The target is haloacid dehalogenase: MRLIIFDIDGTLVSGASSEARFARFLWQQGALGLRQLAAFAWFTLRYLPRFGRHVMQKNKAYLSGHSERHIADLATRFVAEVLPEVLSPAVVERLRHHQQAGDRVVLLSGTPQFIADALAEALEVREAIGARCCTENGVFTAAPPRRHPYGPTKIDAAETLAAHAKLPLDEAVAFGDSINDAYLFRVVGEAIAVEPDRRLSREAVGAGWEIITGQASPMA

The starting binder is a nanobody, numbered sequentially along its chain: EVQLLESGGGEVQPGGSLRLSCAASGFTFLIKQMSWYRQAPGKQREWVSTITSGGRTKYAESVKGRFTISRDNAKNTLYLQMSSLRAEDTAVYYCAAFIMRSGPGVSPYDRLKEYWGQGTLVTVKP

Predicted structure:
Amino acid sequence: MRLIIFDIDGTLVSGASSEARFARFLWQQGALGLRQLAAFAWFTLRYLPRFGRHVMQKNKAYLSGHSERHIADLATRFVAEVLPEVLSPAVVERLRHHQQAGDRVVLLSGTPQFIADALAEALEVREAIGARCCTENGVFTAAPPRRHPYGPTKIDAAETLAAHAKLPLDEAVAFGDSINDAYLFRVVGEAIAVEPDRRLSREAVGAGWEIITGQASPMA
Amino acid sequence: EVQLLESGGGEVQPGGSLRLSCAASGFTFLIKQMSWYRQAPGKQREWVSTITSGGRTKYAESVKGRFTISRDNAKNTLYLQMSSLRAEDTAVYYCAAFIMRSGPGVSPYDRLKEYWGQGTLVTVKP
Repeated sequence: MRLIIFDIDGTLVSGASSEARFARFLWQQGALGLRQLAAFAWFTLRYLPRFGRHVMQKNKAYLSGHSERHIADLATRFVAEVLPEVLSPAVVERLRHHQQAGDRVVLLSGTPQFIADALAEALEVREAIGARCCTENGVFTAAPPRRHPYGPTKIDAAETLAAHAKLPLDEAVAFGDSINDAYLFRVVGEAIAVEPDRRLSREAVGAGWEIITGQASPMA
Repeated sequence: EVQLLESGGGEVQPGGSLRLSCAASGFTFLIKQMSWYRQAPGKQREWVSTITSGGRTKYAESVKGRFTISRDNAKNTLYLQMSSLRAEDTAVYYCAAFIMRSGPGVSPYDRLKEYWGQGTLVTVKP
């Protein structure tokens, strides 16, 4: 039994990120009004000095003013209605194979926790760690996320998942797609690069990490 | 302070065998993985083989079936048994150890440290 760690965006979800797709879904539901757009713009100006080029990855202000429960309900609908068409069949097959083998499958992503949780439920995965967005009295604020697994901070999140599973991280398997996943890949026992970007592809060749292709084709 | 010292390199005829050793000293706690890499003159460094703390092994396709990685935890020593050596195996061989750091003041960027040895030359004569 090993811990099997899947990234979401670029790995399980092909094309545009799950968060970008969720923002589009919110727009279609009428949930992105002037308040959310203004909060998003203000966040960028306020936090650009602090986060630099990473400011957009930290910007969760489009959630500002929405109740936590309502967003969670929308995330469940989003995962049921939108994401199935963009899941990579090859990666889902690898996930199901590990579940059938009795391995502990988990999700680890920079996407908001409520998306990660909804997807984990849909995939019958016990545990997921995503970005913990700030709320006050059950309502999202414009503050930066309290936890955002990205690049090297994915190692800390992976240690948490390994501790919960009581499994060694250096025997784990990790699936990811970008150079930001290389930090995690260096600490796991087996790393699988899914349609890797150029930088990760180069490192995968040099480190002997498996490269797989054939993320989901556009639905025919 | 972690130090890695390779040994066992030298000249060998095609089809011959060598055993490389890498002694680790200054060990703090957990060595998660140990690996062998090699660099031929004028080429990029390439991965050869890895062994995990639990003893799982992996090999580059170019050496699979000819090289065997092993470790002796009691001696803190990594080995690479090379057989059926070919001219293209001529390179400087490096060992690397990956150590997880923990404790106060360790940032996420510093959780994994890579340590490299100075290398040992393997020459397969034409």

All structures and outcomes here are computed predictions, and none has been checked by experiment.

Q: What do the binder substitutions L30S and S53G do to the starting design?

A: Predicted affinity decreases. In CDR1, L30 has no lasting target contact, while S53 in CDR2 hydrogen-bonds to target D170 through both backbone and side chain. Glycine cannot make the side-chain bond, but the variant has no reliable pose to show what matters. The start remains the running best.

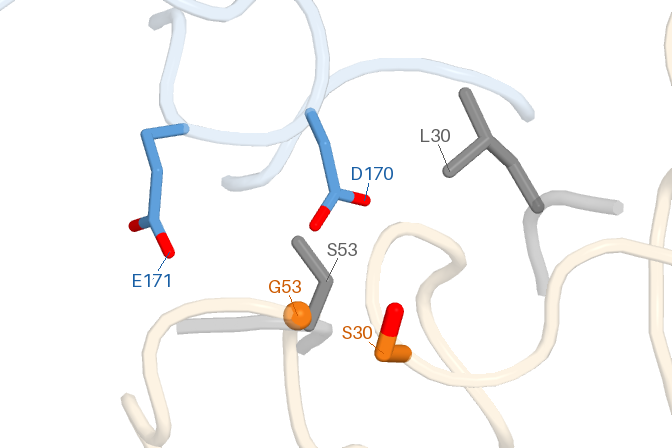
S53G and L30S are shown with target D170 and E171, with old side chains gray, new ones orange and target residues blue. Dashes in these pictures mark polar contacts in a single prediction; the text goes by what most predictions agree on, which may be fewer bonds.

Q: What if S53G is paired with M100L?

A: The predicted effect is positive. G53 keeps the backbone bond to target D170, and binder T52 gains packing against target E171. In CDR3, L100 rests against target I155 and V187, as methionine does. The less flexible leucine may suit this hydrophobic patch, though neither substitution is tested alone. Both enter the running best.

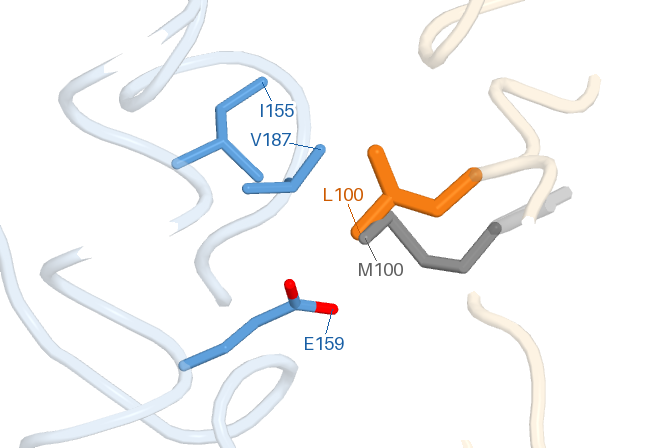
M100L is shown with target I155, E159 and V187.

Q: How does the running best respond to R56S and L112E?

A: Predicted affinity decreases sharply. Serine removes the salt bridge from CDR2's R56 to target E171, while glutamate replaces a CDR3 leucine lying against target R186. A charge may be a poor substitute for that nonpolar contact, but the variant cannot be placed with confidence.

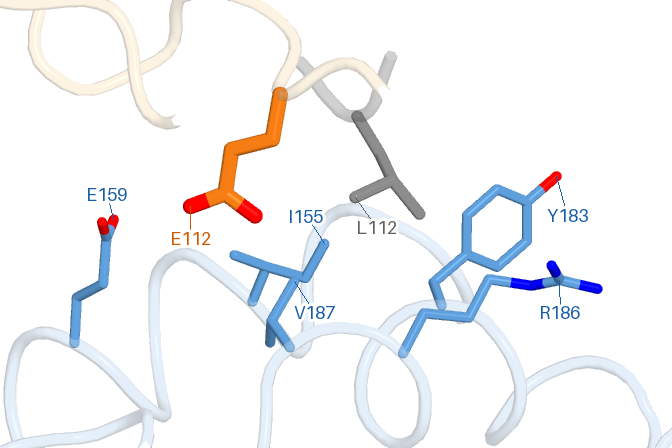
L112E is overlaid on the earlier pose, near target I155, Y183, R186 and V187.

Q: What comes of combining Q33R, L100M and Y109S?

A: The combination is predicted to be harmful. In the running best, CDR1's Q33 hydrogen-bonds to the backbone of target R186 and V188, and CDR3's Y109 leans on target P152. Arginine may fit the backbone site poorly, or the return to methionine may cost something. The uncertain pose leaves this open.

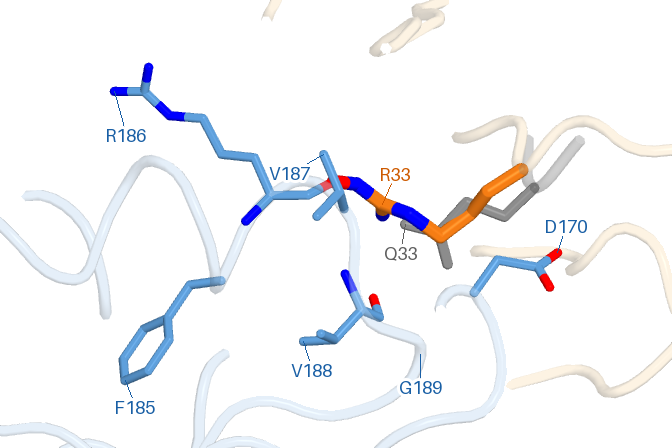
Q33R is shown with target D170 and the stretch from F185 to G189.

Q: What about two tyrosines, R56Y and L112Y?

A: The predicted effect is strongly negative, and no dependable pose emerges. Tyrosine cannot replace the salt bridge to target E171, and its ring may be too bulky for leucine's place beside target R186.

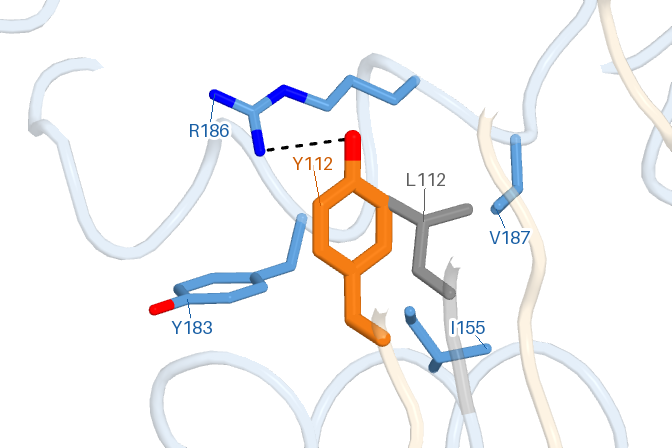
L112Y is shown with target I155, Y183, R186 and V187.

Q: How do G55Q, L100D and L112K fare together?

A: Predicted affinity falls steeply. G55 in CDR2 only grazes target E171, whereas the two leucines cover target I155, V187 and R186. Burying charges there is plausibly costly because they must shed water, although the variant's geometry is unresolved.

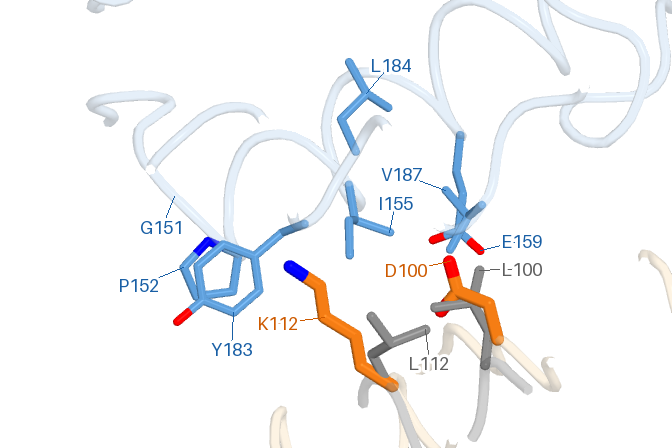
L100D and L112K are overlaid on the earlier pose, near target I155, E159, Y183 and V187.

Q: What happens with T52Y and F98E?

A: The pair is predicted to be very harmful. The small T52 hydrogen-bonds to target E171 and nestles against it, while F98 in CDR3 brushes target R186. Tyrosine may crowd the first site, and glutamate removes an aromatic surface from the second, but no trustworthy pose supports either explanation.

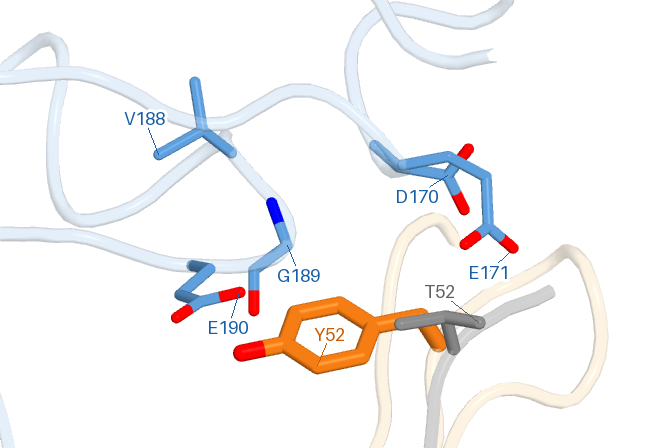
T52Y is overlaid on the earlier pose, near target D170, E171 and G189.

Q: Where do G53S and Y109S lead?

A: Predicted affinity drops greatly. The variant restores serine where the binder's backbone bonds to target D170, and removes the ring beside target P152. Its placement is uncertain, and these contacts do not explain so large a loss.

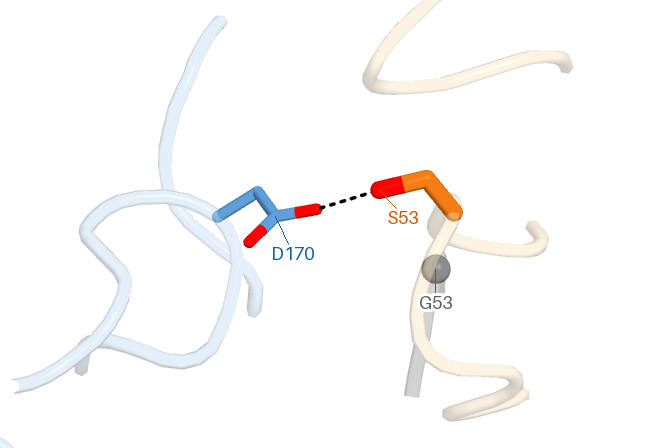
G53S is shown with target D170.

Q: What is the effect of Q33D with T52H?

A: The predicted effect is strongly negative. Both original residues make hydrogen bonds, Q33 to the target backbone at R186 and V188, and T52 to target E171. Aspartate lacks glutamine's hydrogen-bond donor and histidine is larger than threonine, so both sites may be disturbed, though the new pose is unreliable.

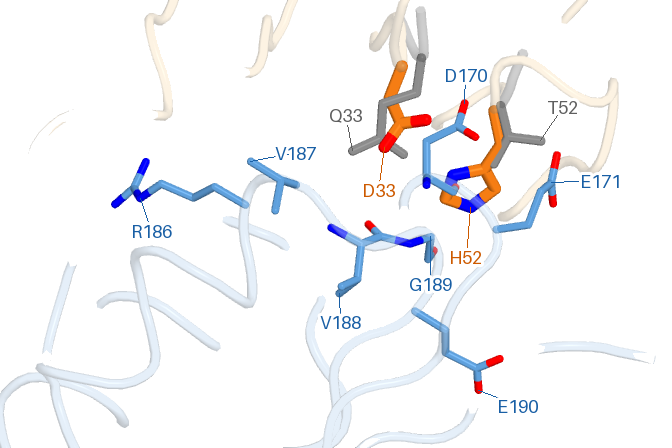
T52H and Q33D are overlaid on the earlier pose, near target E171, R186 and V188.

Q: And G53A with Y109V?

A: Predicted affinity decreases markedly. Alanine adds a methyl group beside the backbone bond to target D170, and valine replaces the ring against target P152. Position 53 may favor glycine's backbone freedom, but without a settled pose or a single substitution this is tentative.

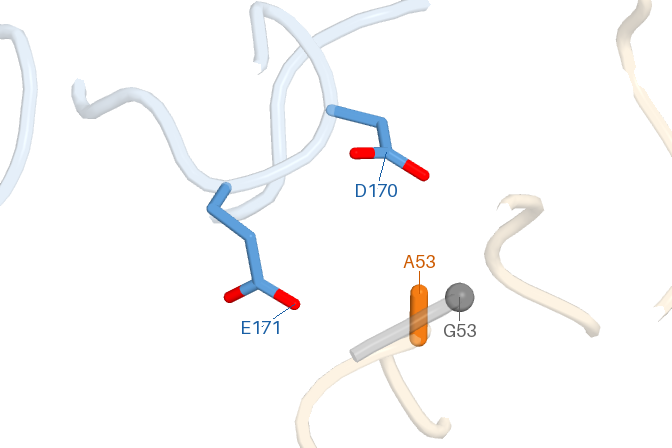
G53A is shown with target D170 and E171.

Q: What does F29G do on its own?

A: It is predicted to be helpful and joins the running best. Neither residue at this CDR1 position holds a target contact, yet the pose shifts, perhaps because glycine lets the loop settle differently. Binder K32 gains a salt bridge to target D170 and packing against target V187, and framework Y37 gains a hydrogen bond to the backbone of target G206. In exchange, binder W47 loses its backbone-to-backbone bond with that glycine, and binder T52 lets go of target E171.

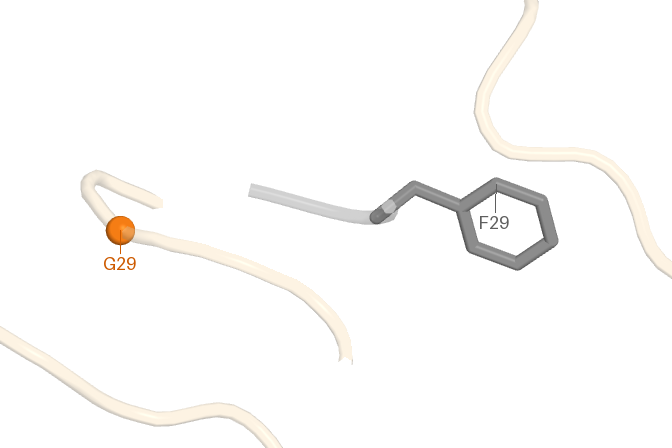
F29G is shown with the old binder overlaid on the new pose and no target residue near enough to draw.

Q: How does this running best take R56N, Y109T and R111S?

A: The predicted effect is heavily negative. R111 in CDR3 forms salt bridges with target D156 and E159, which serine cannot keep. That loss is a plausible cause, but the changes near target R2 and P152 come with it, and the variant cannot be positioned reliably.

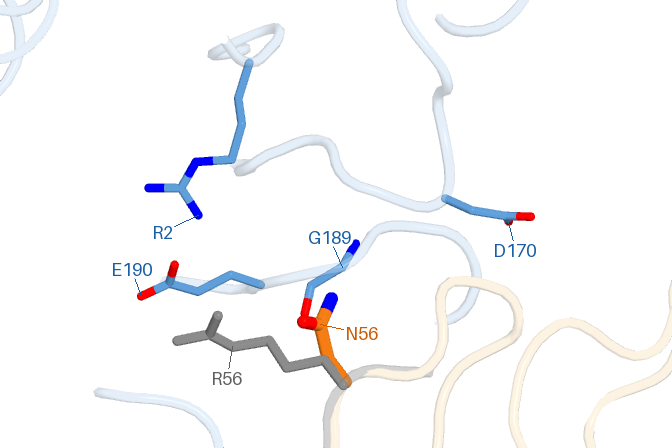
R56N is overlaid on the earlier pose, near target R2, D170, G189 and E190.

Q: What about R56S, R101Y and Y109S?

A: Predicted affinity increases greatly, and all three are carried forward. After the pose shift, R56 lacks its salt bridge but still sits near target R2, so serine, which skims target G189, may relieve charge repulsion. CDR3 position 101 has no stable contact before or after, and S109 only brushes target P152. Binder K58, L100 and P108 gain packing against target G208, V187 and P152, respectively, while binder L112 loses target V187.

No single substitution can take the credit. R56S and Y109S also appear in earlier losing variants, so accompanying substitutions or the pose seem to matter.

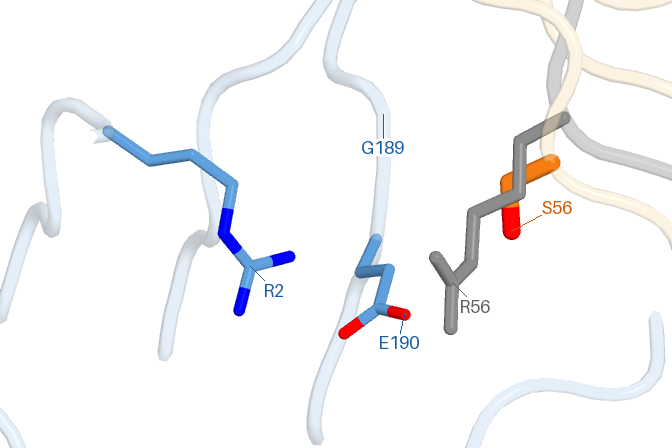
R56S is shown with target R2, G189 and E190.

Q: What follows from S109N alone?

A: It is predicted to be harmless but brings no clear gain, so S109 stays. Both polar side chains make only glancing contact with target P152, which may explain the tolerance.

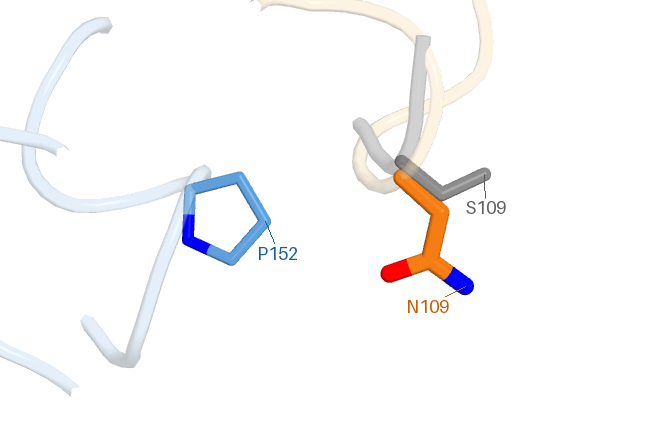
S109N is shown with target P152.

Q: How does a variant with G54K, R111E and L112Y compare?

A: Predicted affinity is far lower. G54 in CDR2 hardly meets target D170, but R111E puts a negative charge where target D156 and E159 would probably repel it. Tyrosine may also overfill leucine's site among target I155, Y183 and R186. No firm pose separates these possibilities.

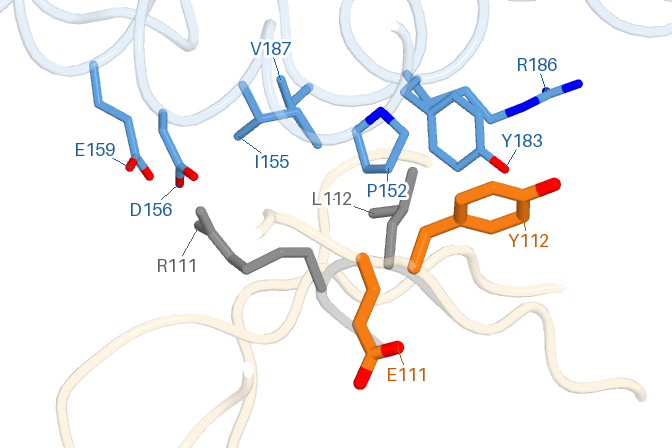
L112Y and R111E are overlaid on the earlier pose, near target I155, D156, E159, Y183 and R186.

Q: What do G54E, S56N and S102N do?

A: They are predicted to be very harmful together. The original residues make only faint contact with target D170, G189 and E159, respectively, which does little to explain the loss. Glutamate might repel target D170 or strain CDR2, but the modelled placement is doubtful.

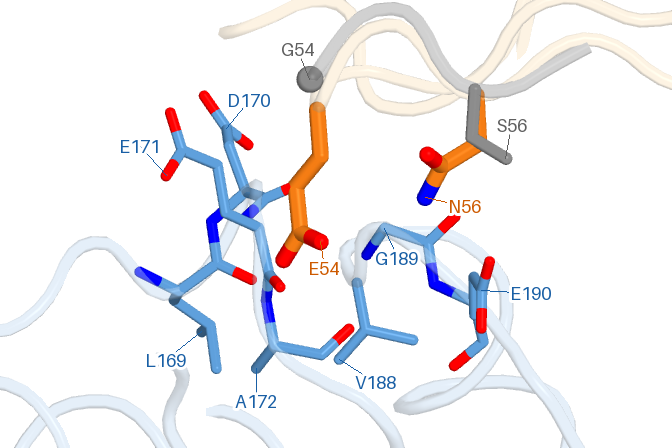
G54E and S56N are overlaid on the earlier pose, near target D170, E171 and G189.

Q: Which design ranks highest overall?

A: The variant carrying F29G, S53G, R56S, M100L, R101Y and Y109S does, with a confidently modelled interface and predicted affinity far above the start.

Its sequence is: EVQLLESGGGEVQPGGSLRLSCAASGFTGLIKQMSWYRQAPGKQREWVSTITGGGSTKYAESVKGRFTISRDNAKNTLYLQMSSLRAEDTAVYYCAAFILYSGPGVSPSDRLKEYWGQGTLVTVKP

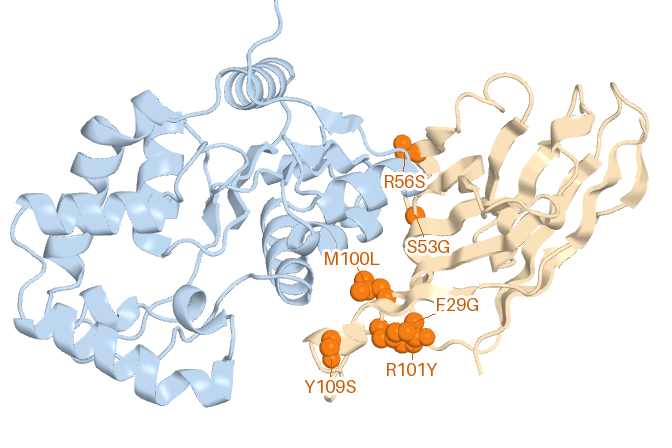
The whole final complex is shown with the target pale blue, the binder pale orange and side chains that differ from the start as orange spheres.

Q: What does this target want from a binder?

A: The predictions favor nonpolar CDR3 side chains against the target's helices: L100 on target I155 and V187, L112 on target I155, Y183 and R186, F98 on target R186, and P108 on target P152 and T153. They also favor positive charges facing acidic residues, with K32 at target D170 and R111 at target D156 and E159. Framework aromatics Y37 and W47 hydrogen-bond to the backbone of target G206, while binder T52 and K58 lie against target G189 and G208.

Glycine is favored at binder position 29, and the best design also has small residues at 53 and 56. Judging from combined substitutions, the predictions disfavor charges at binder positions 100 and 112, rings at 52 and 112, replacing G54, and losing the positive charge at 111.